The target was a regulatory helix-turn-helix protein of the LysR family from an unclassified Paenibacillus, possibly a single domain of it.

Target sequence: MEHRLLEYFLAVCEELHFTKAAEKLGISQPTLSQQIRLLENRVGSPLFQRIGKKVYVTEAGEILLKHSRNMFHELDQAQAAINEIQGMQRGRLRIGFCSG

Starting nanobody, numbered sequentially along the chain: EVQLVESGGGLVQPGGSLRLSCTASGMSGLILSMGWYRQAPGNQRELAATIHLFGDTEYADSVKGRFTISRDKNTVYLQMNSLKPEDTAVYYCHLLVYNSDRGLQSYWGQGTQVTVSS

A model of the two together, with the target as the first chain:
Amino acid sequence: MEHRLLEYFLAVCEELHFTKAAEKLGISQPTLSQQIRLLENRVGSPLFQRIGKKVYVTEAGEILLKHSRNMFHELDQAQAAINEIQGMQRGRLRIGFCSG
Amino acid sequence: EVQLVESGGGLVQPGGSLRLSCTASGMSGLILSMGWYRQAPGNQRELAATIHLFGDTEYADSVKGRFTISRDKNTVYLQMNSLKPEDTAVYYCHLLVYNSDRGLQSYWGQGTQVTVSS
């Protein structure tokens, strides 16, 4: 599953409005709608439903949203931890001299 | 505050090359994607190229094989080769950041003009 589709999904979940989510993402609303339908096909269930003028997240959508948020949070934490060790060189074949 | 500093646009002959760069600073959170979108006069802004968190890339069909996106830390580059008049547009840097407190945050550069003309 391409994580770009989850980015689009999260934007729709936050805005509950396809046009507003598309504006945030910098794409057209038809493109966003097409990508969301692609995601729904890949997970095998509708993730959104329109009732009247409102967009609702389905039960399957709520499940995916919870896990998507957890996934992005863990990636943020992992990136922060990796950034903290960037000042120390690792995995090089050179045995470093430490003069201090 | 988040800042996007773009450079590399300009005027070039058909068949020529340009390299755009955009450096992001001041954000808090996970950069999910950095990319370039373009807008020709009278048209909607559309994707040119995007590079995602672990290096996956996406290109518009019209630029595949001619444009190459790459990222070094907080700087994204767009190498544009074999430029055509149809590539004439304002190119906007785009940054998508996830923060647990604020969710998704979208940032746009001011745009840099690319003109391909004889």

All structures and binding effects described here were computed, not measured.

## Variant 1: L53->N

Binder L53, in CDR2, only grazed target L75. With L53->N, predicted affinity did not depart from that of the starting design, which remained the running best. Asparagine brushed target H3 and L75, so the position probably contributed little with either side chain.

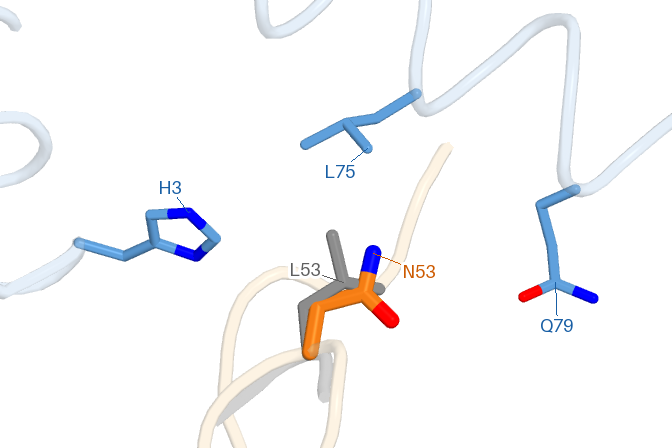
L53->N beside target H3, L75 and Q79, with the old side chain gray, the new one orange and target residues blue. Only one of the repeated predictions is pictured each time, with dashes for its possible hydrogen bonds; the description keeps to bonds found in a majority of the models.

## Variant 2: G103->Q

Binder G103, in CDR3, made marginal contact with target E14. Carrying G103->Q, the binder was predicted to bind about as before. Glutamine likewise only skimmed E14, and new contacts from nearby binder residues to target R69, N70 and H73 brought no evident benefit.

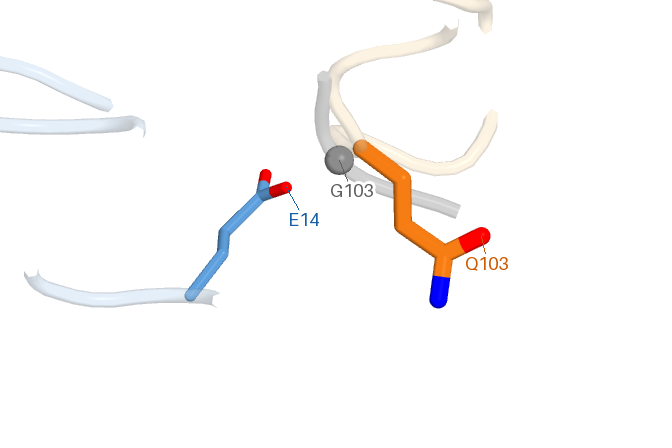
G103->Q beside target E14.

## Variant 3: S100->V/L104->F

In CDR3, S100 hydrogen-bonded to target H73, while L104 lay against target L10, A11 and E14, its backbone bonding to E14 and K24. The modelled grip of this variant loosened. No reliable bound arrangement emerged. Phenylalanine may have been too bulky for the leucine's site, but the edits were not separated.

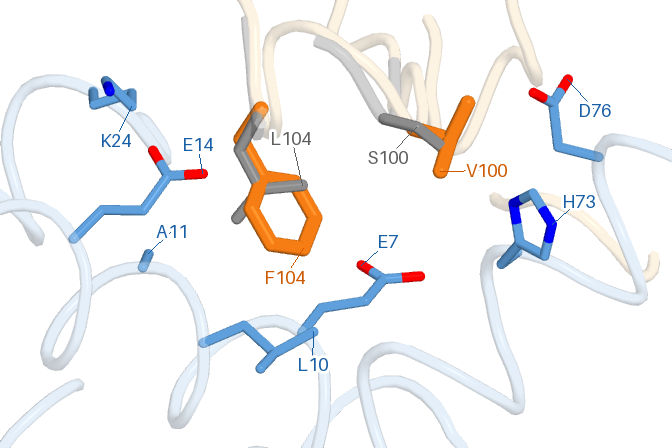
S100->V/L104->F with target E7, L10, A11, E14, K24, H73 and D76.

## Variant 4: L30->W

Binder L30, in CDR1, rested on target L75 and D76. Replacing it with tryptophan kept the predicted grip about as it was. The ring added contact with target F72 and Q79 and a hydrogen bond to D76. Binder Y98 left target L10, however, which may have offset the gains.

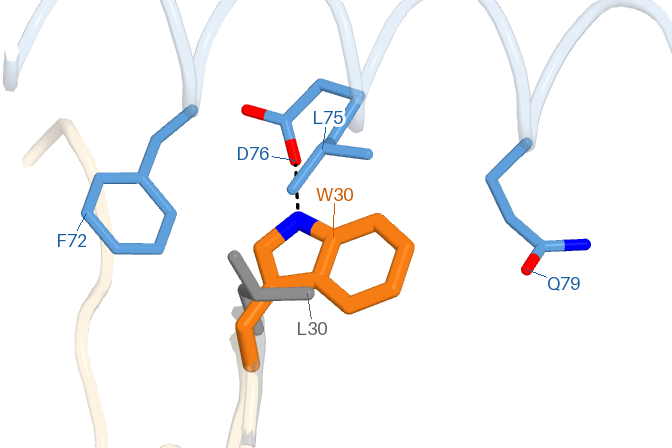
L30->W with target F72, L75, D76 and Q79.

## Variant 5: Y98->F/G103->L

In CDR3, Y98 contacted target L10 and F72, and G103 scarcely reached target E14. Against the running best, this variant won on predicted affinity and was carried forward. F98 additionally met target R69 and H73, L103 settled against E14, and binder H94 and R102 gained contacts. Greater nonpolar burial was a plausible cause, though neither edit was isolated.

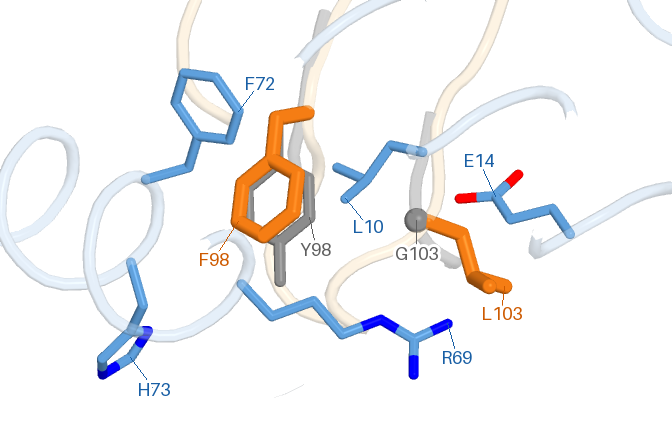
Y98->F/G103->L with target L10, E14, R69, F72 and H73.

## Variant 6: L103->I

The newly introduced L103 leaned on target E14. Computed affinity with L103->I showed no real departure from the running best. Isoleucine hardly reached E14, and binder H94 lost contact with target L25, suggesting that these contacts mattered little at this stage.

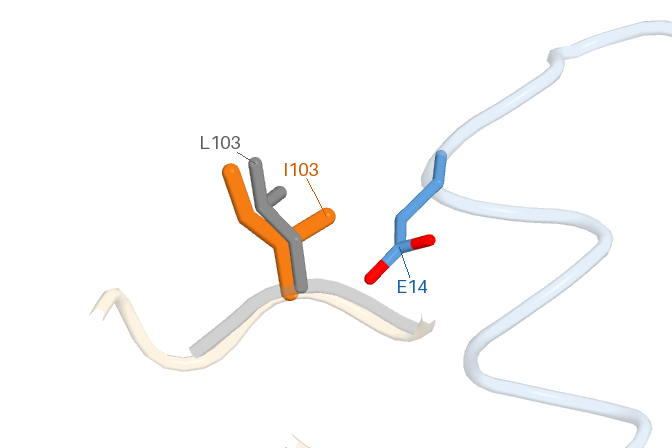
L103->I beside target E14.

## Variant 7: L32->M/H94->Y

Binder L32, in CDR1, touched target E7 and F72. H94, at the base of CDR3, contacted target L25 and hydrogen-bonded to the K24 backbone. With both edits, the binder was predicted to bind more readily and became the running best. M32 kept the same partners, while Y94 added a bond to the L25 backbone. Tyrosine's longer reach may have helped, but it was not tested alone.

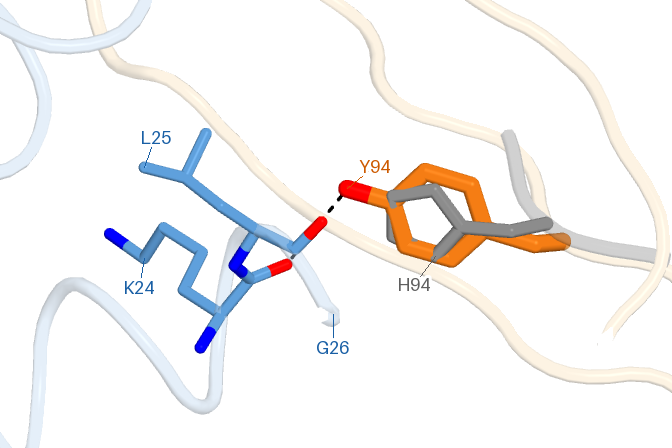
H94->Y with target K24, L25 and G26.

## Variant 8: S33->A/L104->I

Binder S33, in CDR1, grazed target E7, and L104 sat against target L10, A11 and E14. The modelled grip tightened, and both edits were kept. A33 made no stable contact. I104 shifted toward E7 and L10 while retaining its backbone bonds, and binder R102 engaged target R69. The branched side chain may have seated CDR3 better, although an indirect effect of alanine remained possible.

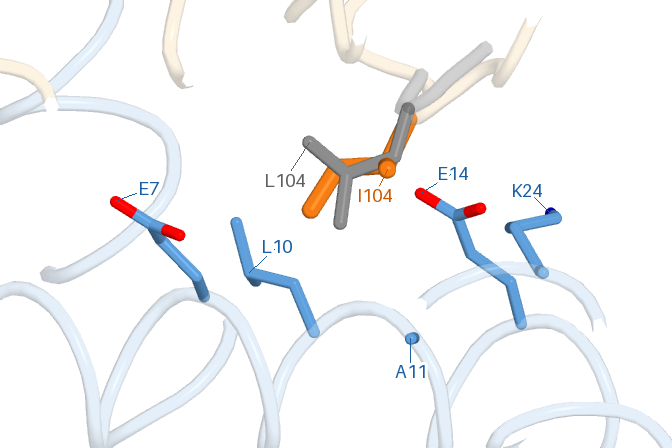
L104->I with target E7, L10, A11, E14 and K24.

## Variant 9: M32->L/S106->A

Binder M32 touched target E7 and F72, while S106, in CDR3, contacted target K24 and hydrogen-bonded to its backbone. The two edits left the predicted grip essentially unchanged. L32 and A106 kept those partners, but the serine's bond disappeared, as did one between binder H52 and target E7. Neither bond, nor methionine itself, appeared essential.

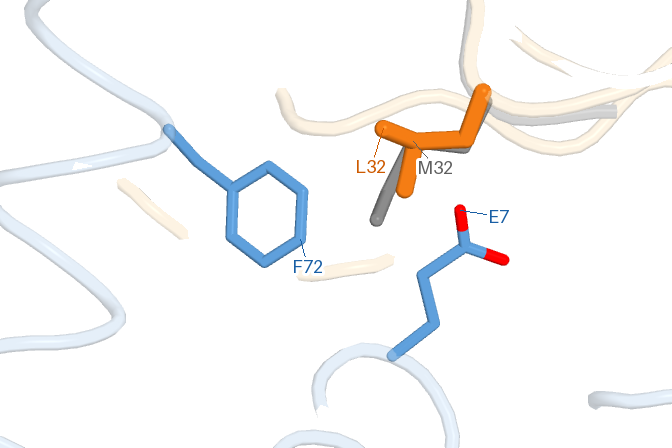
M32->L with target E7 and F72.

## Variant 10: L30->A/L103->F

In the running best, L30 covered target F72, L75 and D76, and L103 met target E14. This variant lost heavily on predicted affinity. A30 retained only D76, whereas F103 still contacted E14. Uncovering the hydrophobic F72 and L75 was a likely cost, though phenylalanine may have contributed.

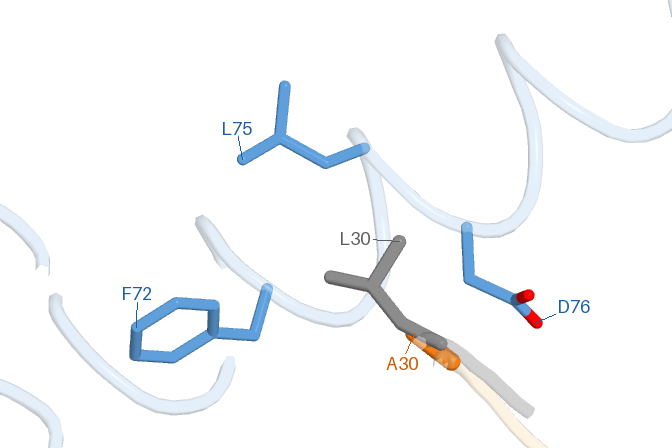
L30->A with target F72, L75 and D76.

## Variant 11: F54->W/Y94->R

Binder F54, in CDR2, lay against target H3 and L75. Y94 rested on target L25 and bonded to the K24 and L25 backbone. Predicted affinity declined from the running best. W54 kept the same partners, but R94 preserved only the bond to L25, and contacts shifted elsewhere. Arginine may have been a poor substitute for a ring beside leucine, although the edits were not tested apart.

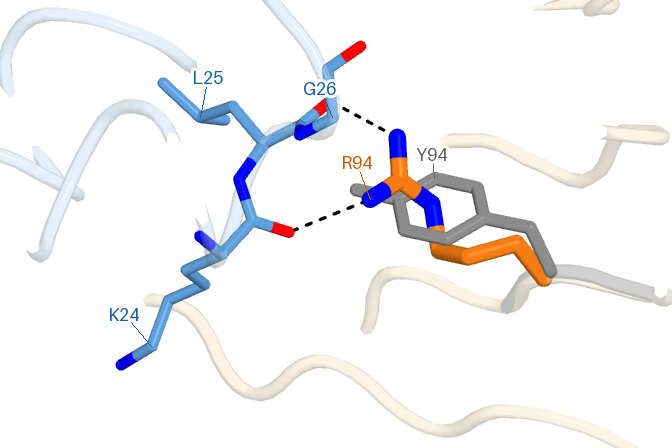
Y94->R with target K24, L25 and G26.

## Variant 12: S100->F

By this stage, binder S100 had no consistent contact with the target. With S100->F, the binder was expected to bind more readily, and it became the running best. The ring lay against target R69 and H73, and the F100 backbone hydrogen-bonded to R69. Binder L103 also reached target L65 and R69. Aromatic rings pair well with arginine and histidine, which probably outweighed the contacts lost by binder F54 and R102.

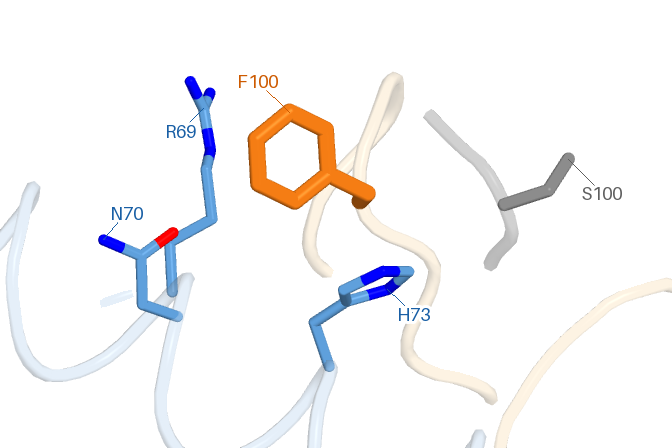
S100->F with target R69, N70 and H73, the old binder superimposed on the new pose.

## Variant 13: I104->T

Binder I104 now nestled against target L10, A11 and K24, with a backbone bond to K24. The modelled grip of the I104->T variant loosened. Threonine kept the bond but none of the packing, presumably being too small and polar for this largely nonpolar site.

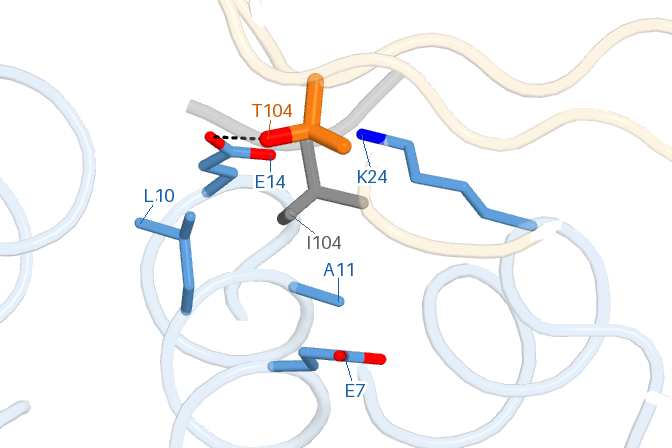
I104->T with target E7, L10, A11, E14 and K24.

## Variant 14: I104->G

This edit removed the side chain that contacted target L10, A11 and K24. The predicted grip was thereby greatly loosened. The complex could not be modelled with confidence, consistent with an emptied site and a more flexible CDR3.

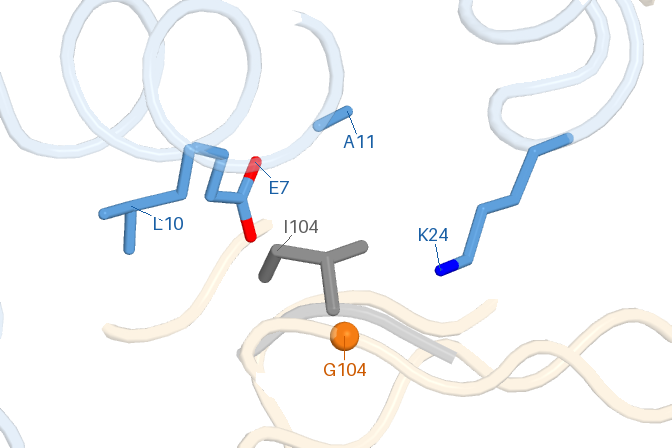
I104->G with target E7, L10, A11 and K24.

## Variant 15: L103->V

Binder L103 spanned target E14, L65 and R69. Against the running best, L103->V lost by a wide margin on computed affinity. Valine reached only E14, binder F100 lost its hold on R69, and binder D56 its bond to target H3. Leucine's length probably mattered more than in variant 6, which preceded the L65 and R69 contacts.

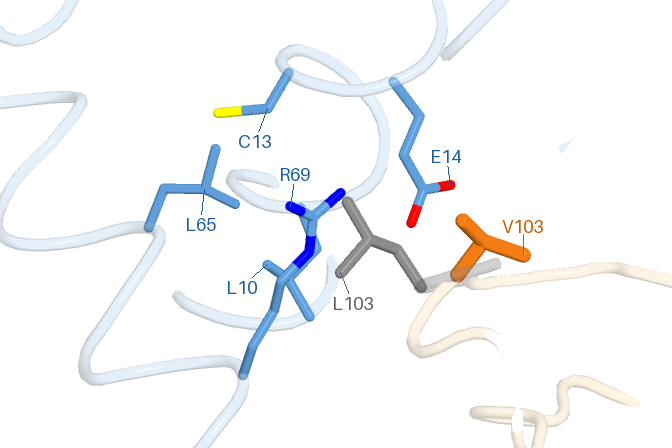
L103->V with target L10, C13, E14, L65 and R69.

## Variant 16: D56->Q/I104->K

Binder D56, in CDR2, hydrogen-bonded to target H3 and formed a salt bridge with R4, while I104 occupied the site by target L10, A11 and K24. Predicted affinity fell steeply from the running best. No dependable pose was found. Either losing the acid opposite R4 or placing a positive charge beside K24 could have been responsible.

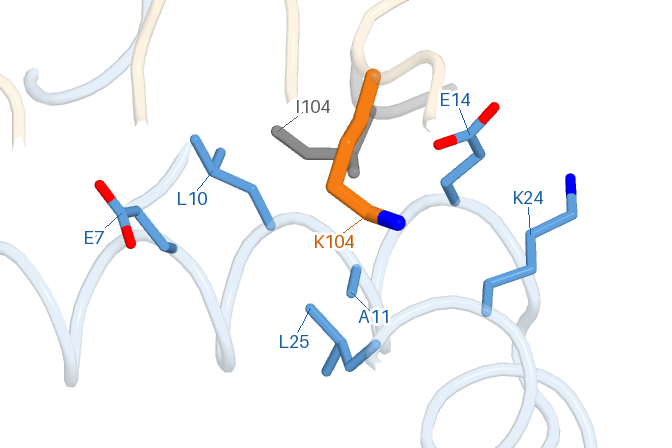
I104->K with target E7, L10, A11, E14, K24 and L25.

## Variant 17: L53->P/F98->Y

Binder L53 now contacted target F72, and F98 sat among target L10, R69, F72 and H73. With these edits, the binder was predicted to bind far less readily. Its placement on the target was uncertain. Tyrosine had been accommodated earlier, so proline may have distorted CDR2, but the hydroxyl might also have fitted poorly in the revised interface.

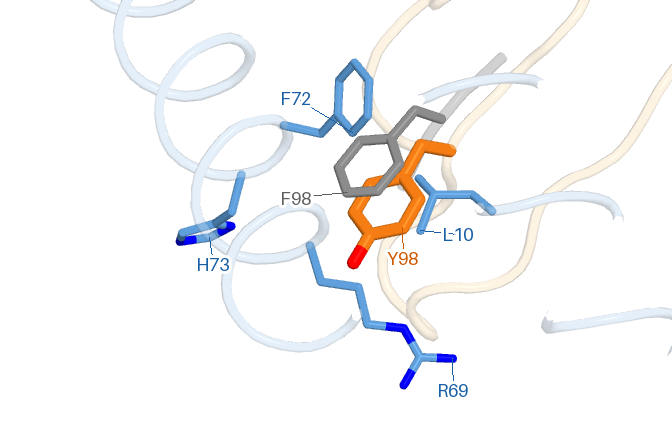
F98->Y with target L10, R69, F72 and H73.

## Final design

The best design overall was variant 12, which carried L32->M/S33->A/H94->Y/Y98->F/S100->F/G103->L/L104->I. It was predicted to bind far better than the starting nanobody, with a confidently modelled interface.

Final sequence: EVQLVESGGGLVQPGGSLRLSCTASGMSGLIMAMGWYRQAPGNQRELAATIHLFGDTEYADSVKGRFTISRDKNTVYLQMNSLKPEDTAVYYCYLLVFNFDRLIQSYWGQGTQVTVSS

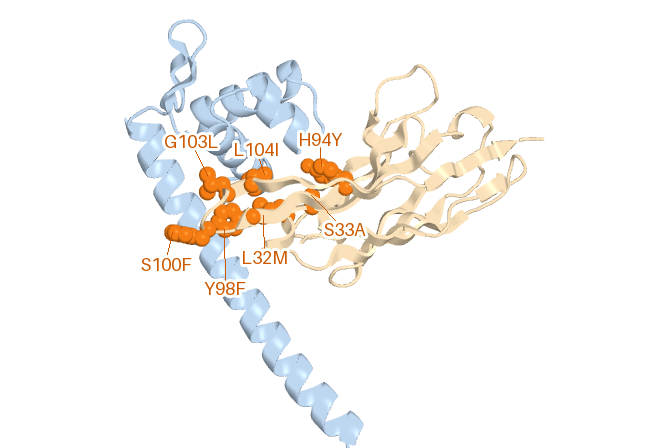
The whole final complex, with the target pale blue, the binder pale orange and side chains that differ from the start as orange spheres.

## Interface preferences

The predictions favored a hydrophobic CDR3 laid against the target's helices. Single edits gave the clearest support to phenylalanine at binder position 100 against target R69 and H73, leucine at 103 reaching L65 and R69, and isoleucine at 104 against L10, A11 and K24.

Paired edits suggested phenylalanine at binder position 98 between target L10 and F72, tyrosine at 94 along K24 and L25, and a large hydrophobic residue at 30 over L75. Binder position 32 accepted leucine or methionine. Binder D56 and E58 complemented the charge of target R4, although their contribution was never isolated.

The predictions disfavored shortening binder position 103 to valine, or making 104 small or polar. Phenylalanine at 103 or 104, lysine at 104, arginine at 94, alanine at 30 and proline at 53 were also suspect, but each appeared only alongside another edit.